Changing a nanobody against a Marinimicrobium HepT family toxin

The target was the HepT family RNase toxin of a type VII toxin-antitoxin system from Marinimicrobium, possibly just one domain of it: MRLELYLQETATQAEKHRRLLKSAATRLENGSLSELEQQGVLHSLQVIIENAIGKARHLLKANNQTVPVSAYDVITAATENNILPKDQSSEWAAVIGLRNRIVHDYLNVDFAVIEGLMKEKRYSLVLDFLTKKETA

The starting binder was a 113-residue nanobody (VHH): QVQLQESGGGLVQPGGSLRLSCAASGTGVFSFLLGWYRQAPGKERELVASISFGGSTKYAESVEGRFTISRDNVKNTLYLQMNSLKPEDTAMYYCRDLLWDSWGQGTQVTVSS

Structure prediction before any mutation:
């Protein structure tokens, strides 16, 4: 797939997840989520984080950079190459940790923790990167 | 996987102060939600304070106004400033990453005359 088409599709999928996550965050302000809605939130969070790692990998490759194996190292390289803002490095590390927790043991994730990050809109950093128009 | 190490506990007189620290090490970093818990002899472990990545805090009623939780997201360190200590604050204090359900080994705080 050409890079431009990949980026367009990635941004389109990100806007779908933005709508879903915003709706869930609004429901949390006024109540709670059903078990089904909770699983939808976990799924959307996993997908957008995985897609962000993938986007960063593609941009590093397009910029003739070594593409690291680990997700943490990909994010580090992306900040060093101005693909991601340097002042977001610690937040991106927490984002990777969230995805790793969801993937490894979603049944034991305390959803109250997820509710907190939803209320603070911590998913917005990921969606903003996915929808950012790239000028490289 | 976050490895957690508490420090700063000790023996202090009533009315005194202590500052607890918790460092994250290894390949992980602190998650979006962190907390301090304590366990007095013969009691269940209880939440003392929690703090989000953005700095939103929650305190147990028994410590509100006396304890302050803070975090340094760059240094990957969690703190608990404990002022106006009382004998009832005597407990083993644990830091916890609530996302990973990870606990440190604990640091003892003893408040006695």
């Amino acid at each position: 797939m050409r890079l431009e088409l990949y980026l367009q599709e990635t941004a389109t999928q990100a806007e779908k997840h933005r709508r879903l996550l915003k709706s869930a965050a609004t429901r949390l302000e006024n109540g709670s989520l059903s078990e089904l809605e909770q699983q939808g939130v976990l799924h959307s969070l996993q997908v957008i984080i995985e897609n962000a790692i993938g986007k960063a990998r593609h941009l590093l490759k397009a910029n003739n950079q070594t593409v690291p194996v680990s997700a943490y190292d990909v994010i580090t390289a992306a900040t060093e190459n101005n693909i991601l803002p340097k002042d977001q490095s610690s937040e991106w590390a927490a984002v990777i940790g969230l995805r790793n927790r969801i993937v490894h043991d979603y049944l034991n994730v305390d959803f109250a923790v997820i509710e907190g990050l939803m209320k603070e809109k911590r998913y917005s950093l990921v969606l903003d990167f996915l929808t950012k128009k790239e000028t490289a | 996987q976050v490895q957690l190490q508490e420090s700063g506990g000790g023996l202090v007189q009533p009315g005194g102060s202590l500052r607890l620290s918790c460092a994250a090490s290894g390949t992980g970093v602190f998650s979006f939600l962190l907390g301090w818990y304590r366990q007095a002899p013969g009691k269940e472990r209880e939440l003392v304070a929690s703090i989000s990545f953005g700095g939103s805090t929650k305190y147990a009623e028994s410590v509100e106004g006396r304890f302050t939780i803070s975090r340094d997201n760059v240094k990957n360190t969690l703190y608990l400033q404990m002022n106006s200590l009382k004998p009832e604050d005597t407990a083993m204090y644990y830091c916890r990453d609530l996302l990973w359900d990870s606990w440190g080994q604990g640091t003892q705080v003893t408040v006695s005359s």

Residues are numbered sequentially along each chain, without an antibody numbering scheme. All structures and binding outcomes here were predicted from models of the complex, not measured.

The site was mostly helical, with a hydrophobic patch formed by target A94, V95, L98, V113 and L117, bordered by the charged E91, R101, E120 and R122. The binder's CDR1 lay on the patch, CDR2 reached target S90, E91 and E120, and CDR3 sat around target R101. Each variant was made from and compared with the best design at the time, which I'll call the template.

The first change was L98Q in CDR3, where the binder's leucine only grazed target V113. The variant scored above the template and took its place. Q98 settled more fully against V113. Glutamine can pack with its methylenes while leaving its amide in water, which may suit the edge of a hydrophobic patch.

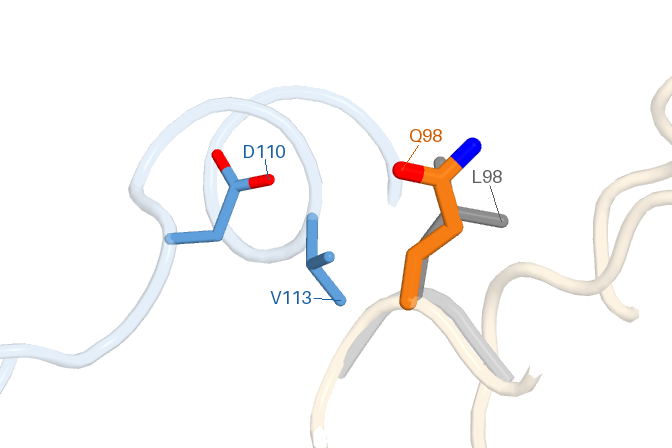
Binder L98Q near target D110 and V113, with the old side chain gray, the new one orange and target residues blue. Only one of the repeated predictions is pictured each time, with dashes for its possible hydrogen bonds; some don't hold up in repeat predictions, and the text doesn't count them.

Next came F53G in CDR2. The phenylalanine lay against target S90, E91 and R122. This scored far below the template, and the model found no convincing way to dock it. Glycine removed the whole ring and probably loosened the loop, which also hydrogen bonded to target E120 through binder S52 and G54.

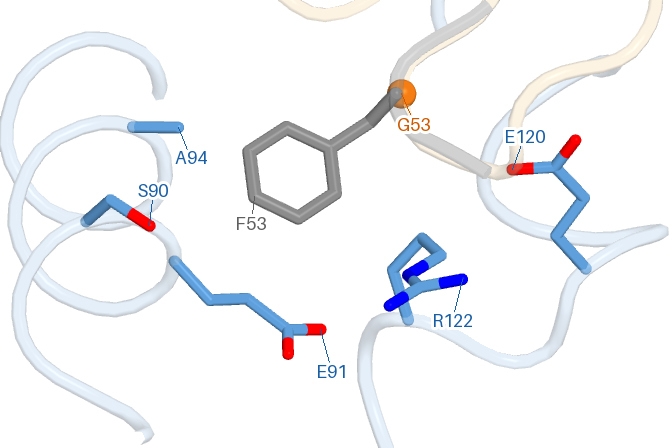
Binder F53G, overlaid on the earlier design's pose, with target S90, E91, A94, E120 and R122.

F32P/F53W changed that same CDR2 ring along with F32 in CDR1, which rested on target A94, V95, L98, L117 and R122. The pair scored far below the template, with no reliable pose. Proline restricts the backbone and cannot reach as far as phenylalanine, so it was a plausible cause, but this variant alone could not separate the changes.

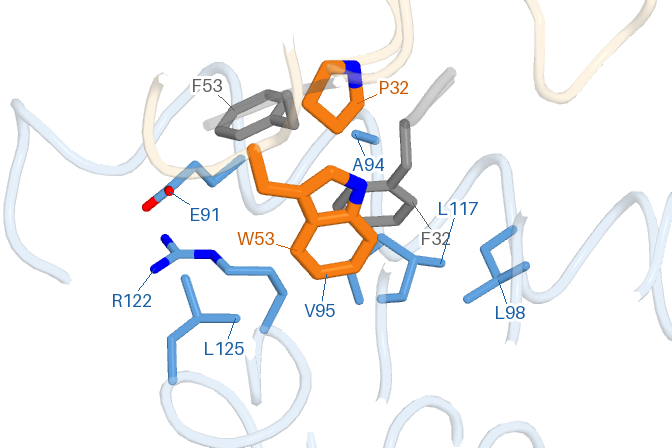
Binder F32P/F53W with target E91, A94, V95, L98, L117, R122 and L125.

L99G altered a CDR3 leucine that packed against target L98, R101 and V113 and made a backbone hydrogen bond to R101. Its score fell below the template's. G99 only brushed R101 and V113, and binder F32 lost touch with target L98. New backbone hydrogen bonds, from binder N73 to target S90 and from binder W100 to target R101, apparently did not make up for the lost packing.

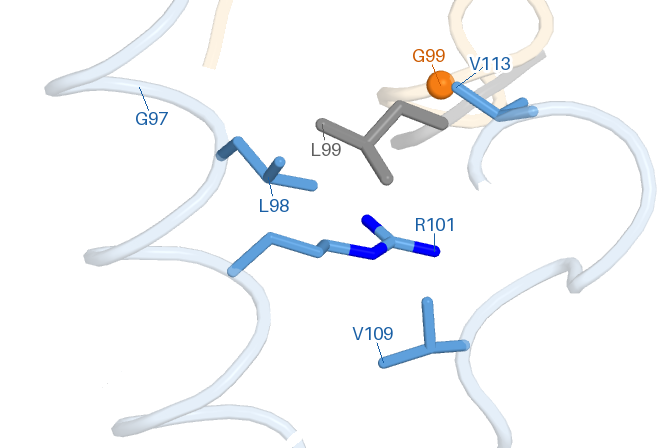
Binder L99G with target G97, L98, R101, V109 and V113.

F32N/F53M replaced both the ring on the hydrophobic patch and the ring beside target S90, E91 and R122. The variant scored far below the template and could not be placed with confidence. Asparagine is small and polar for such a greasy surface, and methionine lacks a flat face, so either could have contributed.

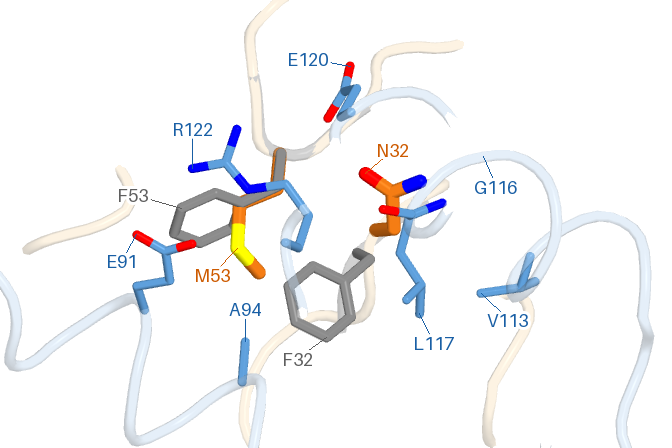
Binder F32N/F53M, overlaid on the earlier design's pose, with target E91, A94, V113, G116, L117, E120 and R122.

L33I swapped a CDR1 leucine resting on target V113 for its isomer. It scored about level with the template, which was retained. I33 still packed against V113, so in this setting either shape seemed able to supply the contact.

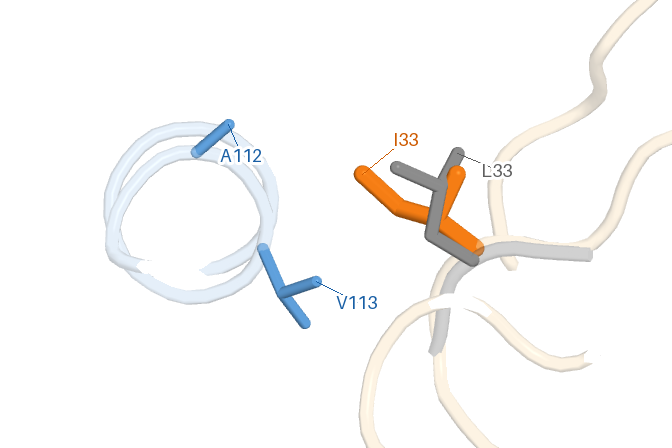
Binder L33I with target A112 and V113.

F32Y/F53L added a hydroxyl to the ring on the hydrophobic patch and put an aliphatic side chain in place of the ring next to target E91. The result was a score far below the template's and no dependable pose. The hydroxyl may have been hard to accommodate, or leucine may have covered too little surface. The effects could not be told apart.

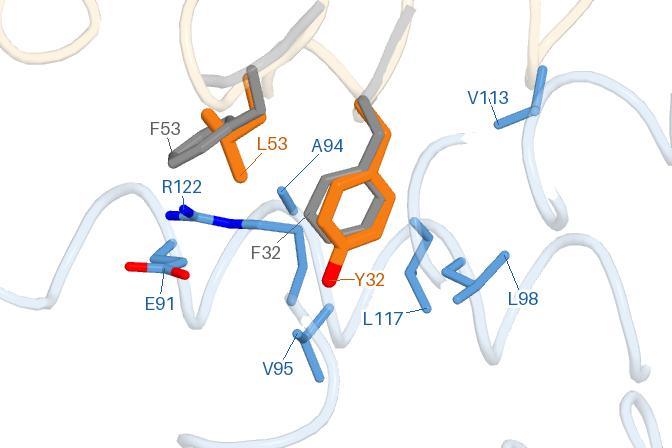
Binder F32Y/F53L with target E91, A94, V95, L98, V113, L117 and R122.

F53W was then tried alone, again replacing the phenylalanine on target S90, E91 and R122. It scored above the template and was carried forward. W53 kept those contacts and also reached target A94. The larger indole probably bridged the polar rim and the hydrophobic patch, and aromatic faces generally sit well against arginine. This also pointed to proline as the trouble in F32P/F53W.

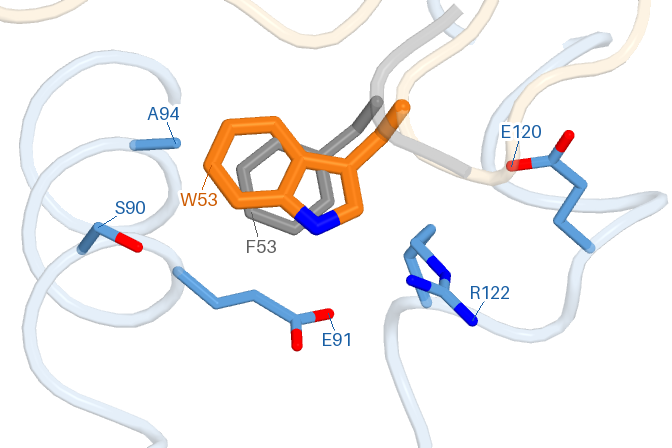
Binder F53W with target S90, E91, A94, E120 and R122.

L34V/R96K combined conservative changes in CDR1 and CDR3, at residues with no consistent contact with the target. The pair scored above the template, and both were kept. Neither new residue made a steady contact either, but binder T27 now packed against target Y72, and binder D101 formed a salt bridge with target R101. The loops may have shifted slightly, though neither change could be credited on its own.

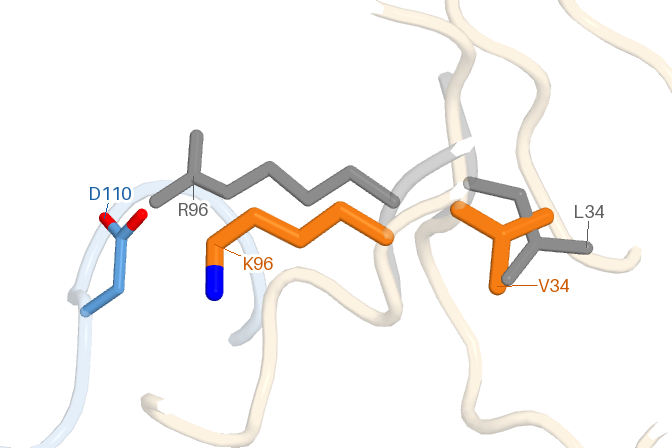
Binder L34V/R96K with target D110.

F32L exchanged the ring on target A94, V95, L98, L117 and R122 for a smaller hydrophobic side chain. This variant scored far below the template. L32 held on to A94, L98 and L117 but not V95 or R122, and binder T27 came away from target Y72. Hydrophobicity alone seemed insufficient without the ring's reach and flat shape.

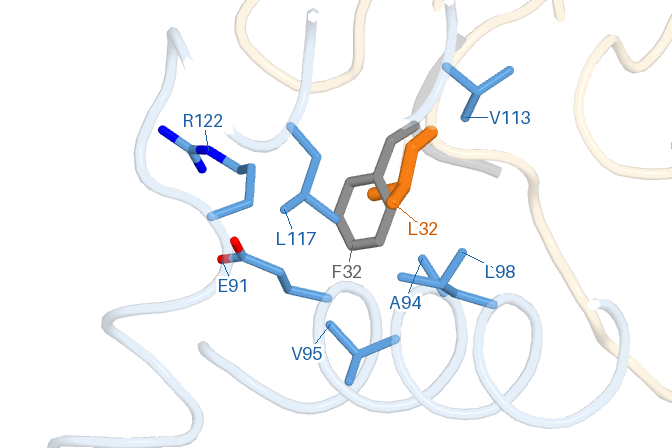
Binder F32L with target E91, A94, V95, L98, V113, L117 and R122.

F32T put a short, branched, hydroxyl-bearing residue in place of the same ring on the patch. Its score was far below the template's, and no trustworthy pose emerged. Threonine presumably left much of the patch uncovered while bringing a polar group close to it.

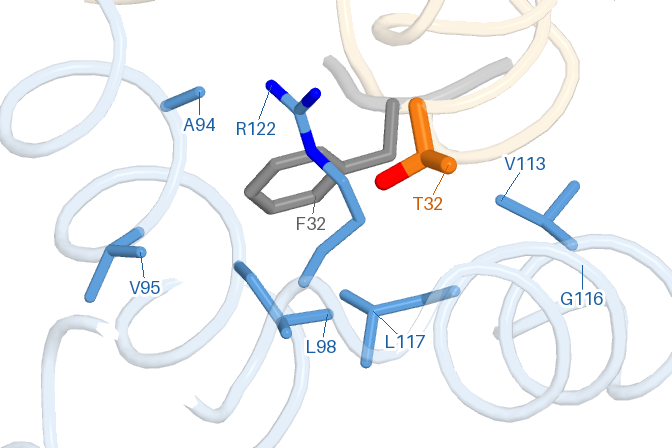
Binder F32T with target A94, V95, L98, V113, G116, L117 and R122.

L99V shortened the CDR3 leucine that touched target L98, R101 and V113 and hydrogen bonded to R101 through its backbone. It scored far below the template. V99 kept the packing partners but lost the hydrogen bond. Binder W100 gave up target R101 for G97, binder W53 lost target R122, and binder T27 lost target Y72. Together with L99G, this suggested that leucine's length helped seat the loop, with effects across the interface.

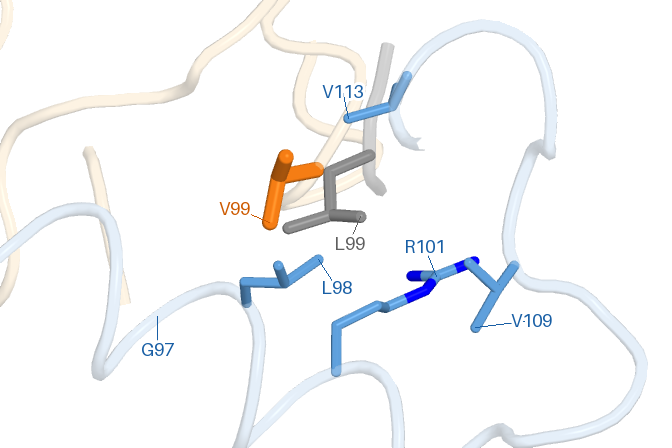
Binder L99V with target G97, L98, R101, V109 and V113.

L33I came up again, on a template that now included F53W and L34V/R96K and whose L33 touched target A112 as well as V113. This time it scored far below the template. I33 reached only V113, and the contact between binder T27 and target Y72 disappeared. The earlier template had no A112 or Y72 contact at these positions to lose, which may explain why the same change had been neutral there.

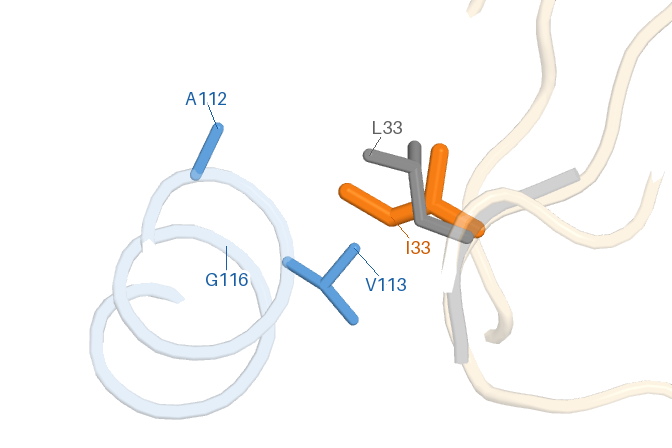
Binder L33I with target A112, V113 and G116.

G28I added a bulky side chain in CDR1, where glycine made only glancing contact with target Y72. The variant scored below the template. I28 did pack against Y72, but binder T27 no longer did, and binder L99 lost target V113. The new contact seemed to come at the expense of existing ones, perhaps because isoleucine restricted the loop.

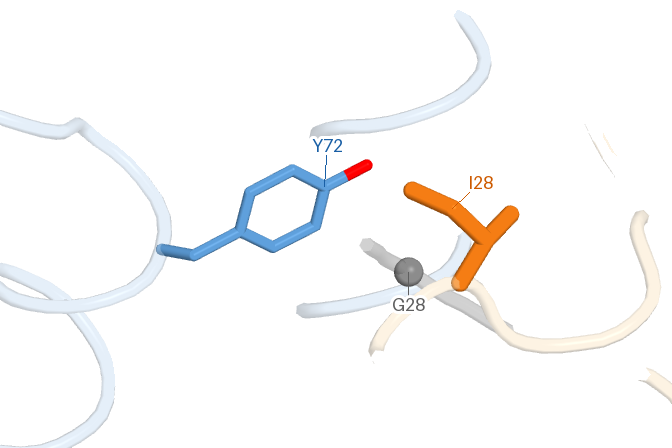
Binder G28I with target Y72.

F32I placed a beta-branched hydrophobic residue where the ring met target A94, V95, L98, L117 and R122. It scored far below the template, and its pose was left uncertain. Like leucine and threonine, isoleucine probably could not span the surface that phenylalanine covered.

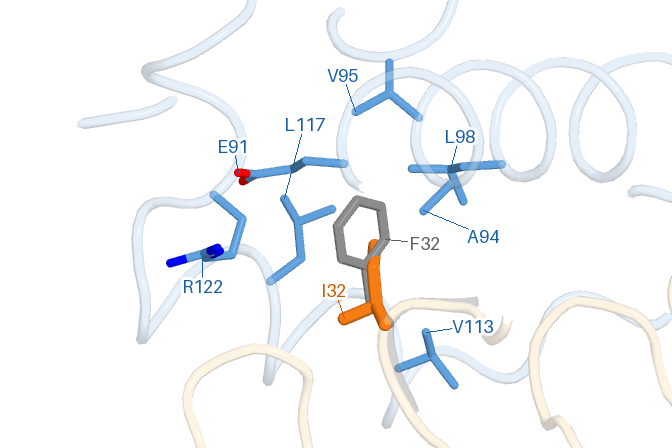
Binder F32I with target E91, A94, V95, L98, V113, L117 and R122.

The best design overall was L34V/F53W/R96K/L98Q, which scored far above the starting nanobody and had a confidently predicted interface: QVQLQESGGGLVQPGGSLRLSCAASGTGVFSFLVGWYRQAPGKERELVASISWGGSTKYAESVEGRFTISRDNVKNTLYLQMNSLKPEDTAMYYCKDQLWDSWGQGTQVTVSS

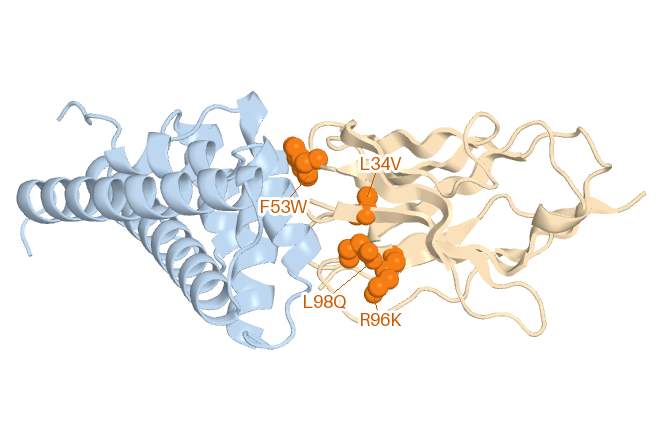
The final complex, with the target pale blue, the binder pale orange and side chains that differ from the start as orange spheres.

For this target, the predictions favored aromatic rings at binder positions 32 and 53. Phenylalanine at 32 spanned target A94, V95, L98, L117 and R122, and every variant that replaced it scored far lower, although proline, asparagine and tyrosine were tested only alongside other changes. Tryptophan was preferred at 53, against target S90, E91, A94 and R122. Leucine was favored at binder 99, against target L98, R101 and V113, and in the final setting at binder 33, against target A112 and V113. Glutamine suited the edge at binder 98, and V34 and K96 helped as a pair, apparently indirectly.

Around that core, the best model had hydrogen bonds from binder S52 and G54 to target E120 and from binder N73 to target S90. Binder W100 packed against target N100 and R101, and binder D101 paired with target R101 despite the like charge of target D105 nearby. None of these binder residues was changed, so their individual worth remained unknown. The predictions argued against shrinking binder 32, 53 or 99, against beta-branching at 32, 99 or, in the final setting, 33, and against a bulky isoleucine at 28 that displaced binder T27 from target Y72.